Reshaping a nanobody against a bacterial TGS domain

The starting design is a nanobody modelled with its CDR2 and CDR3 loops against a TGS domain-containing protein from Gammaproteobacteria. Every structure and binding effect here is a computational prediction, not a measurement.

Target: GRIMELPKGSTAVDFAYAVPTDVGNSCIACRINRRLAPLSEPLQSGSTVEIVSAPGARPNPTWLNFVVTGKARTHIRHALKLQR

Starting nanobody: QVQLVESGGGSVQAGGSLRLSCAASGYTSSIYGMGWFRQAPGKEREGVAALSIRVGMTYYADSVKGRFTVSLDNAKNTVYLQMNSLKPEDTALYYCAASSRRYAIGLDAYIYDYWGQGTQVTVSA

The predicted pose of the binder on its target:
């Protein structure tokens, strides 16, 4: 089977954009190990992460300051461009 | 609505290998993640490995990293746990678990909605 890992330093936003349903654009919060956490918090090895999403939400441009994956950056830029 | 059946457990000497299987049936299209947990007598159940079906991302407990590998066969709706270099401390009842949470992954049991009955792994010195 296919194996893929998020890079060291990845955040909940990086994870949200890795999901095929493109939940990143609708991400509004996350829980890390059952607690609400900043979206910018780096994920630790073995952490349990859960994305909180809302219909109609839009990416925050400041996410480009902390995401580490190319997929997250590309999708955030695309979504922001379409808003114009 | 999802049923999980583990198999492949048994007894093996330290240093040996076993491959566990978890066959999923029922409404499996609602499953986004799978995990393996274990519980030794008198201990808390602990997460061993997890797999996000949609992302292909895997997590491992530090105690098994490098020795255990989780994989998926989509055609058979089956998740495998390849266990190599087994140690007596790996002796436990191993459970397969599945999560219907679209946007979650990890080794914490609370995100898992469906559980198998378990398969025993015994590793002798």
């Amino acid at each position: 089977g296919r194996i893929m890992e998020l890079p060291k330093g990845s955040t909940a936003v990086d994870f949200a954009y890795a999901v095929p349903t493109d939940v990143g654009n609708s991400c509004i919060a996350c829980r890390i190990n059952r607690r609400l956490a900043p979206l910018s918090e780096p994920l630790q090895s073995g952490s349990t992460v859960e994305i909180v999403s809302a219909p109609g939400a839009r990416p925050n441009p400041t996410w480009l300051n902390f995401v580490v994956t190319g997929k997250a950056r590309t999708h955030i830029r695309h979504a922001l461009k379409l808003q114009r | 609505q999802v049923q999980l059946v583990e198999s492949g457990g048994g007894s093996v000497q330290a240093g040996g290998s076993l491959r566990l299987s978890c066959a999923a049936s029922g409404y499996t299209s609602s499953i986004y993640g799978m995990g393996w947990f274990r519980q030794a007598p008198g201990k808390e159940r602990e997460g061993v490995a997890a797999l996000s079906i949609r992302v292909g991302m895997t997590y491992y407990a530090d105690s098994v990293k490098g020795r255990f590998t989780v994989s998926l066969d989509n055609a058979k709706n089956t998740v495998y746990l390849q266990m190599n270099s087994l140690k007596p401390e790996d002796t436990a009842l191993y459970y397969c678990a599945a999560s219907s949470r679209r946007y979650a992954i990890g080794l914490d049991a609370y995100i898992y909605d469906y559980w198998g009955q378990g398969t025993q792994v015994t590793v002798s010195a």

Numbering runs sequentially along each chain, without an antibody scheme. In CDR2, V55 and M57 cover the target's hydrophobic L6, F15, A18 and V19, while Y59 lies over target G46 and S47. CDR3 follows a target strand, with Y103, I105 and L107 hydrogen-bonding through their backbones to its I51, V49 and T48. Binder R101 and D108 form salt bridges with target E50 and R34. Each mutant is made from the best design so far and compared with it.

Problem. Would L107M with Y110H be predicted to mature affinity?

Solution. No, predicted affinity erodes. In CDR3, L107 bonds through its backbone to target T48, and Y110 rests on target R34 and hydrogen-bonds to E50. The mutant has no reliable placement, so neither mutation can be singled out.

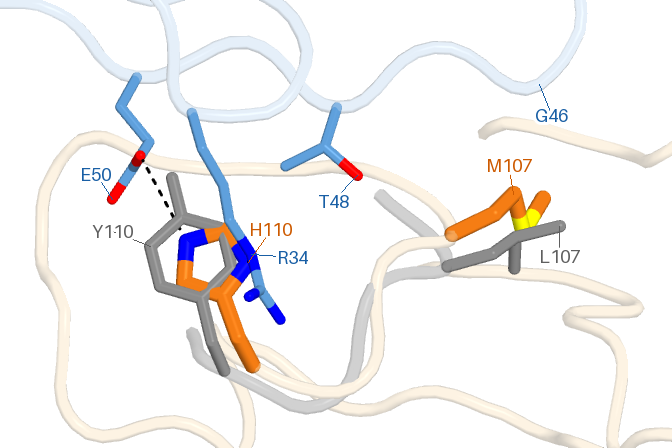
Y110H and L107M near target R34, T48 and E50, with old side chains gray, new ones orange and target residues blue. Throughout, dashed lines are the polar contacts of just the one model drawn; the text counts only contacts that most of the models share.

Problem. Is the Y103D mutant expected to bind the target worse?

Solution. No, better, and it becomes the best design so far. This CDR3 position gives up the ring's contacts with target V19 and V23 but keeps its backbone bond to I51. Binder R101 settles against target E50, and D108 trades its R34 salt bridge for a further hydrogen bond to T48. The ring seems dispensable, though the contacts do not clearly explain the gain.

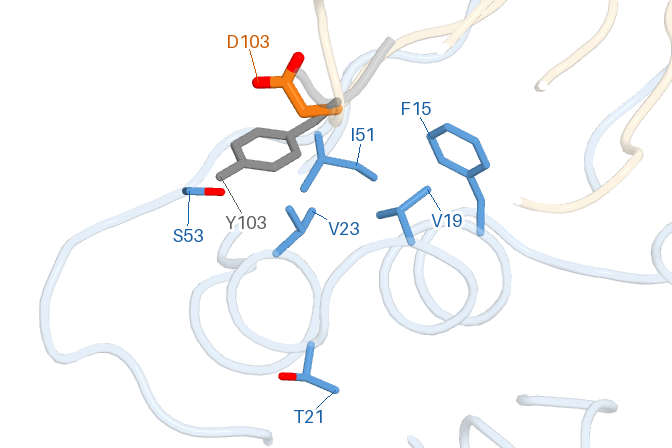
Y103D beside target V19, V23 and I51.

Problem. If the best design so far acquires Y59S, which way would predicted binding move?

Solution. Sharply downward, most likely. The CDR2 tyrosine covers target G46 and S47, and with serine the complex cannot be modelled with confidence. A broad ring probably suits the exposed backbone of this loop, which serine is too small to cover.

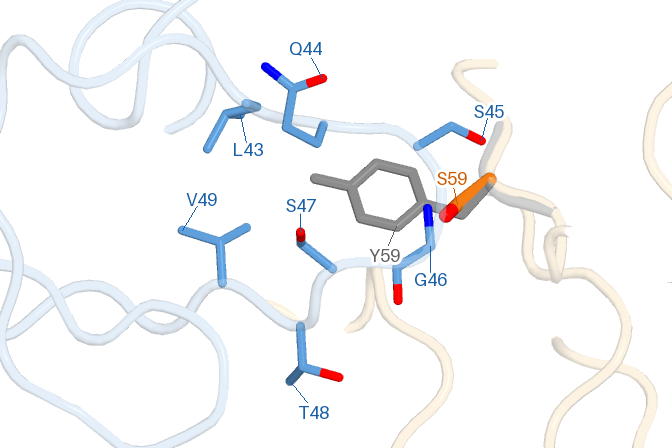
Y59S, overlaid on the earlier pose, by target G46 and S47.

Problem. Would G56N with G106D count as affinity-maturing in the model?

Solution. No, predicted affinity erodes severely, and no dependable pose emerges. G56 in CDR2 grazes target I3, M4 and E5, while G106 in CDR3 skims target S47 and T48. Either glycine may provide clearance or a backbone shape that other residues adopt less easily.

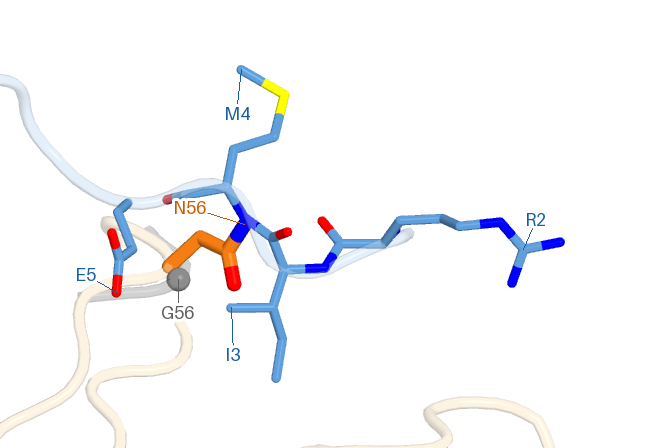
G56N, superimposed on the earlier pose, near target I3, M4 and E5.

Problem. Is Y110N predicted to bind worse?

Solution. No, about equally, and tyrosine stays. The shorter asparagine still meets target R34 but loses E50. Binder D108 regains its R34 salt bridge and I111 reaches target E50, perhaps compensating, while hydrogen bonds from binder Y60 to target S45 and from D108 to T48 disappear.

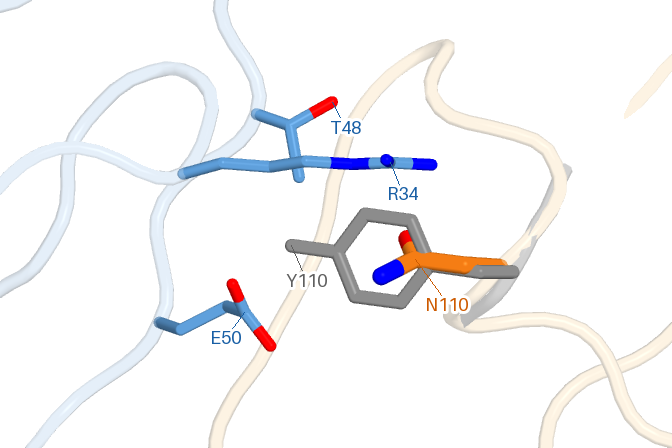
Y110N with target R34, T48 and E50.

Problem. Suppose the design acquires G56Y, G106A and D108K. Where would predicted binding go?

Solution. Far downward, with the binder's position left uncertain. Both close-lying glycines gain side chains, and CDR3 loses the aspartate that hydrogen-bonds to target T48. Crowding is plausible, as is repulsion between lysine and target R34, but the effects cannot be separated.

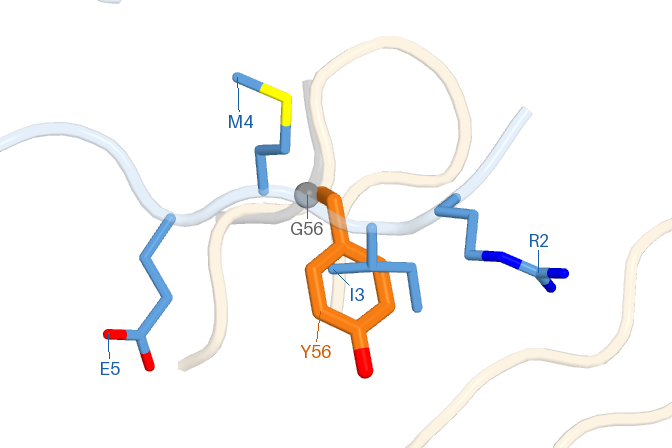
G56Y, set onto the earlier pose, beside target I3, M4 and E5.

Problem. Would Y59W with A104V be expected to mature affinity?

Solution. Yes, predicted affinity matures, and both are carried forward. Tryptophan spreads across target L43, Q44, S45 and G46 and hydrogen-bonds to the S47 backbone. In CDR3, valine touches target E50 as alanine did, while binder R101 loses some contact there. The larger ring and its NH donor offer a plausible explanation, though valine may contribute.

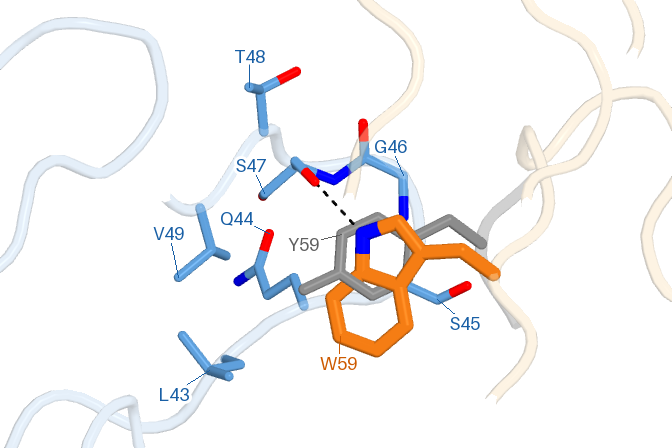
Y59W along the target loop from L43 to S47.

Problem. Is a mutant with L51I, I105G and Y110S expected to bind worse?

Solution. Yes, much worse. The new CDR2 isoleucine still touches target I3. Glycine at 105 keeps the backbone bond to target V49 but has no side chain for F15, and serine at 110 only brushes target R34. CDR2 contacts also shift, with G56 losing its bond to target M4. Stripping two large side chains from CDR3 is a likely cause.

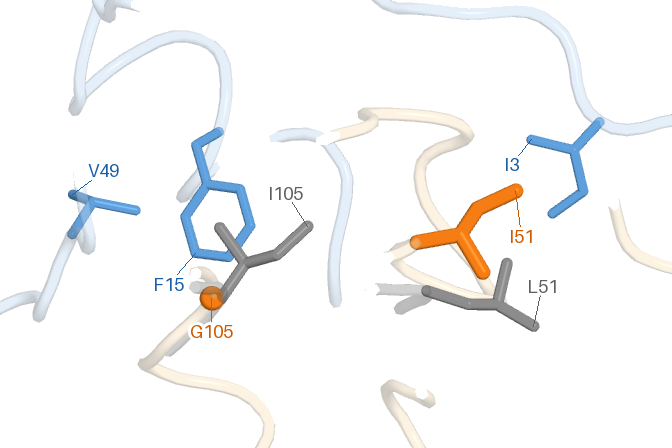
I105G and L51I with target I3, F15 and V49.

Problem. With V55L, W59Y and D103Y together, which direction would computed binding take?

Solution. Steeply downward, leaving no trustworthy pose. Two mutations restore the starting tyrosines, giving up the tryptophan and aspartate from the earlier gains. The third lengthens a CDR2 side chain already against target A18 and V19. The share of each is unknown.

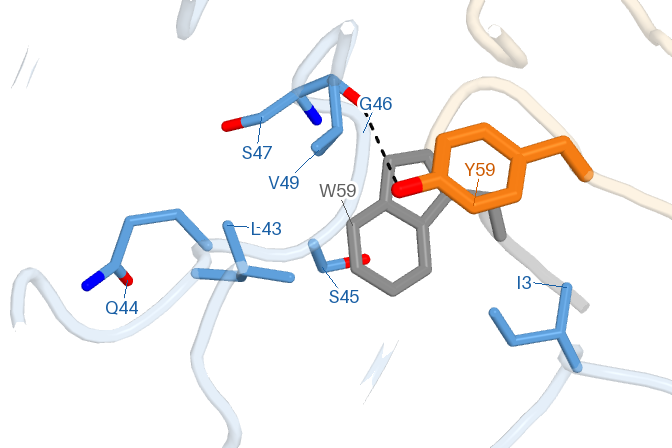
W59Y beside target L43 through S47.

Problem. Would I53T, V55I and M57Y, all in CDR2, be predicted to mature affinity?

Solution. No, predicted affinity stays flat, and none is kept. Position 53 has no lasting target contact either way, and isoleucine at 55 retains target A18 and V19. Tyrosine at 57 keeps target L6 and exchanges F15 for M4 and A18, suggesting that this patch has room for a ring.

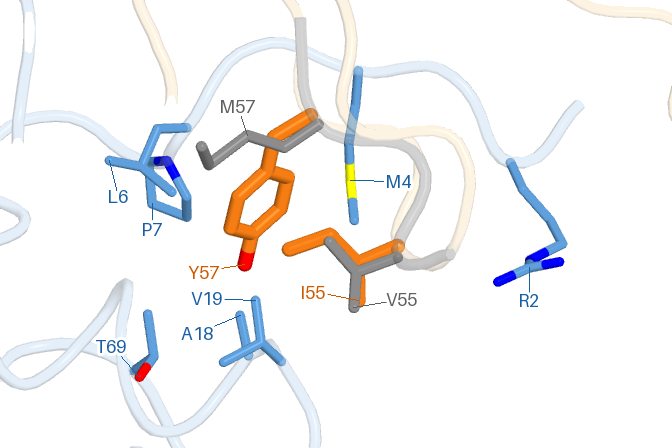
M57Y and V55I near target M4, L6, A18 and V19.

Problem. Is Y110N expected to bind worse now that the binder carries W59 and V104?

Solution. Yes, worse. Tyrosine here spans target R34, T48 and E50, hydrogen-bonding to the last, whereas asparagine only grazes R34. Binder D108 again loses a bond to target T48, and this time no new contacts appear. That may be why a previously neutral mutation now has a cost.

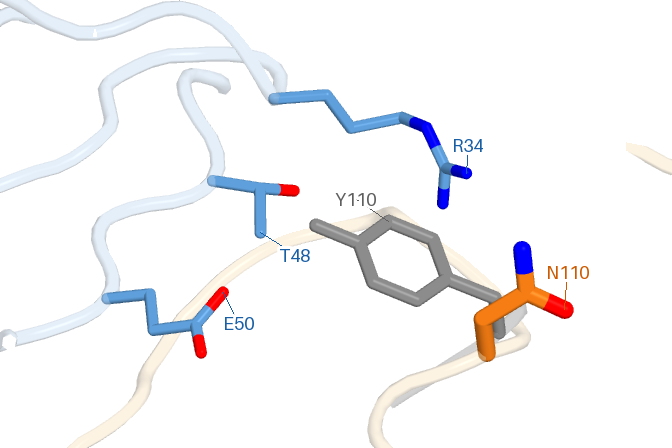
Y110N facing target R34, T48 and E50.

Problem. If the design takes on L51H, D103R and I105L, how would predicted binding move?

Solution. Strongly downward. Histidine loses leucine's hydrophobic contact with target I3. Arginine keeps the backbone bond to target I51, reaches V23 and hydrogen-bonds to S53, while leucine at 105 preserves contacts with target F15 and V49. Binder R101 loses its salt bridge to target E50, possibly disturbed by the new positive charge nearby. The losses appear to outweigh arginine's added contacts.

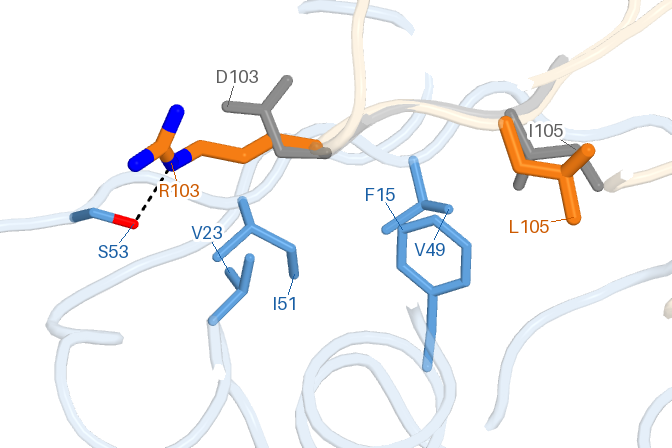
D103R and I105L with target F15, V23, V49, I51 and S53.

Problem. Would the model treat W59E as affinity-maturing?

Solution. No, predicted affinity erodes badly. Glutamate makes only glancing contact with target Q44 through S47, losing tryptophan's coverage and its hydrogen bond. Binder R102 newly touches target T21, without rescuing the mutant. Together with the serine result, this suggests that the loop favors an aromatic surface.

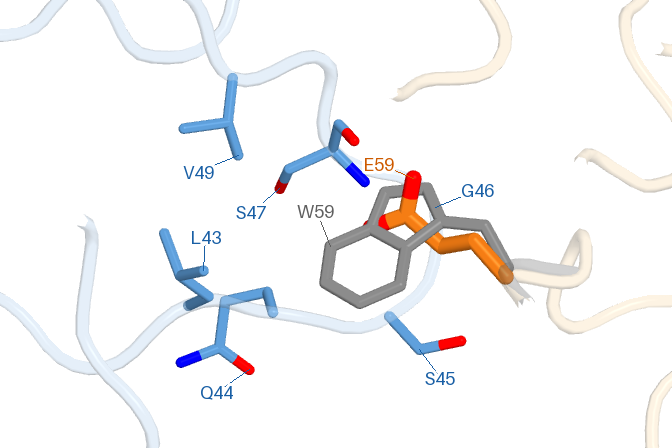
W59E against the target loop from L43 to S47.

Problem. Is the mutant combining S52L, M57F and R102G predicted to bind worse?

Solution. No, better, and all three are carried forward. In CDR2, serine hardly reached target V19, but leucine meets F15. Phenylalanine at 57 keeps target L6 and trades F15 for M4 and A18. In CDR3, glycine surrenders arginine's salt bridge to target D22 and contact with V23, but bonds through its backbone to T21. Binder Y32 also reaches T21, and V55 moves from target A18 and V19 to P20. Fuller hydrophobic coverage may help, though no mutation is isolated.

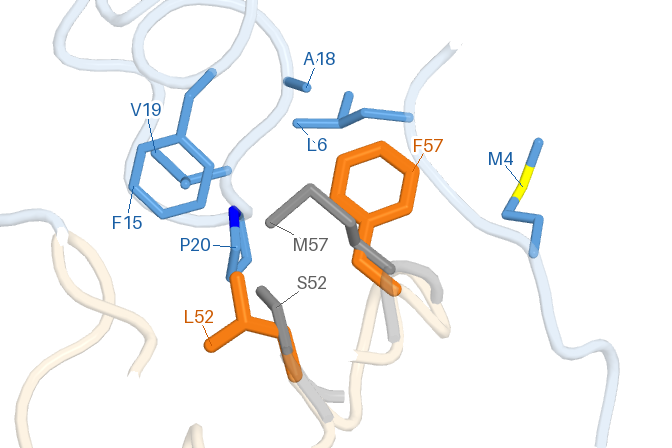
M57F and S52L around target M4, L6, F15 and A18.

Problem. Were the design to acquire G56I and L107Q, where would predicted binding head?

Solution. Far downward. Isoleucine adds contacts with target G1, R2 and I3 and retains the M4 backbone bond, but neighboring binder T58 loses its own bond to M4. Glutamine keeps the bond to target T48 but loses leucine's contact with G46. Bulk at 56 may unsettle the backbone pairing, although glutamine could also be responsible.

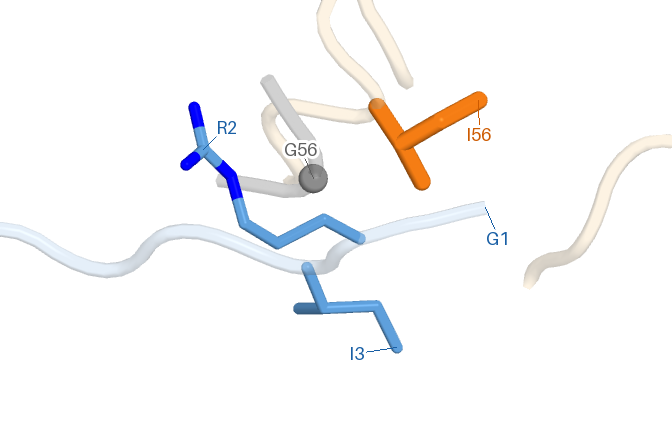
G56I next to target G1, R2 and I3.

Problem. Would T58W with I105R be predicted to mature affinity?

Solution. No, predicted affinity collapses, and the mutant finds no convincing placement. Binder T58 touches target I3 and pairs with the M4 backbone, while I105 touches target F15 and pairs with V49. Tryptophan may crowd the first site, and arginine brings charge to the hydrophobic second.

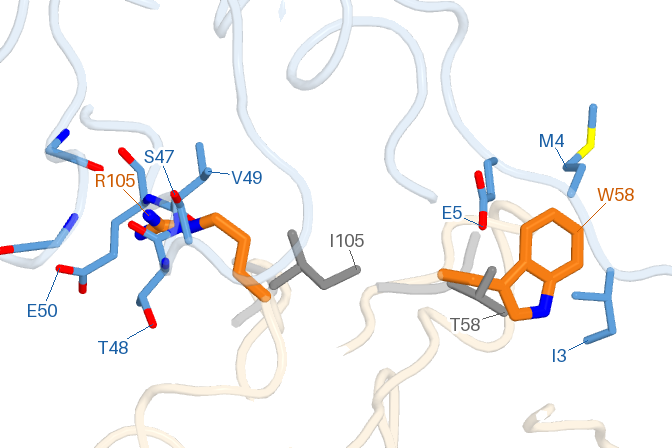
I105R and T58W, overlaid on the earlier pose, near target I3, M4 and V49.

Problem. Is a mutant with Y32T, L107H and Y110Q expected to bind worse?

Solution. Yes, far worse, with its pose unresolved. Y32 in CDR1 covers target P20 and T21, L107 lies against target G46, and Y110 spans target R34, T48 and E50. Replacing two large rings and a leucine with more polar side chains probably sacrifices too much packing.

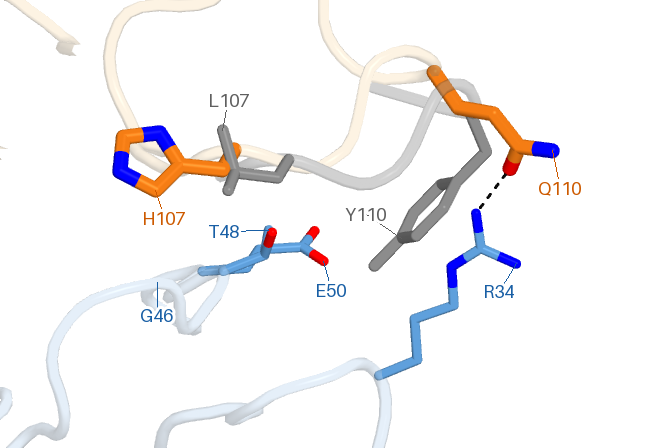
Y110Q and L107H by target R34, G46, T48 and E50.

Problem. If F57M, W59Y and I111V are introduced, which way would computed binding shift?

Solution. A long way down, with no secure pose. The CDR2 reversions remove phenylalanine from target M4, L6 and A18 and tryptophan from the L43 to S47 loop. Valine shortens a CDR3 side chain touching target T48. Lost coverage is a reasonable guess, but cannot be assigned to one site.

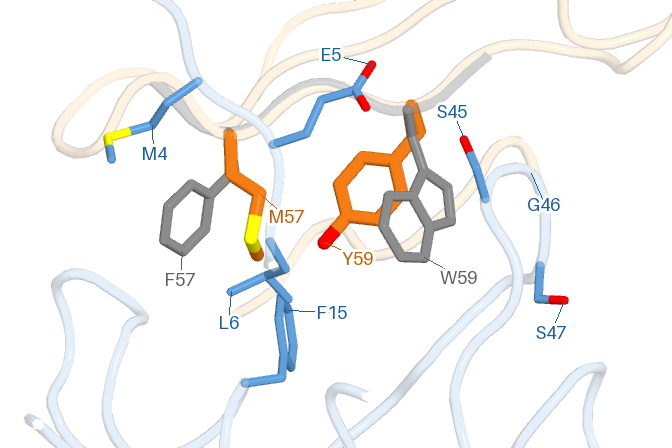
W59Y and F57M, placed on the earlier pose, near target M4, L6, G46 and S47.

Problem. Would R54I, V55I and G106L be considered affinity-maturing in the model?

Solution. No, predicted affinity drops steeply, and the complex becomes uncertain. Binder R54 and V55 both touch target P20, and G106 passes close to target S47 and T48. V55I appeared in a neutral mutant on an earlier background, so suspicion leans toward losing the arginine or crowding the strand with leucine.

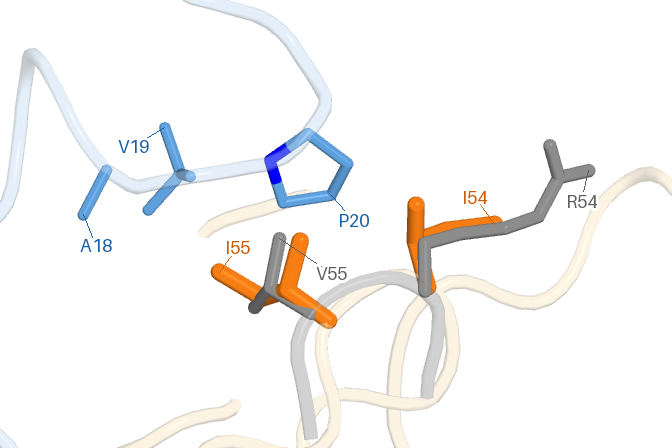
V55I and R54I, superimposed on the earlier pose, beside target A18, V19 and P20.

The best design overall carries S52L, M57F, Y59W, R102G, Y103D and A104V. It is predicted to bind far better than the start, with moderate confidence in its modelled interface.

Final nanobody: QVQLVESGGGSVQAGGSLRLSCAASGYTSSIYGMGWFRQAPGKEREGVAALLIRVGFTWYADSVKGRFTVSLDNAKNTVYLQMNSLKPEDTALYYCAASSRGDVIGLDAYIYDYWGQGTQVTVSA

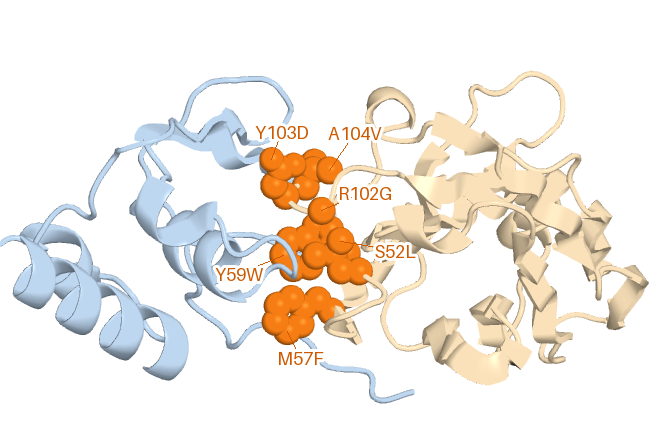
The final complex, with the target pale blue, the binder pale orange and side chains that differ from the start as orange spheres.

Against this target, the predictions favor hydrophobic coverage supported by backbone hydrogen bonds. The clearest preference is for a large aromatic at binder position 59, over target L43 to S47. Tryptophan features in the best design, while serine and glutamate each fare badly. The target patch of M4, L6, F15 and A18 appears to suit nonpolar side chains, supplied by binder L52, F57 and I105, though these were varied only in combinations.

Along the target strand from T48 to I51, the predictions favor keeping the backbone bonds from binder positions 103, 105, 107 and 108, with aspartate preferred to tyrosine at 103. Binder R101 supplies a positive partner for target E50, and tyrosine is the safer choice at 110. They discourage side chains at binder glycines 56 and 106 and replacement of L107, although all such mutants carried other changes too. They also caution against choosing bulk merely to add contacts when it may cost an existing backbone bond or salt bridge.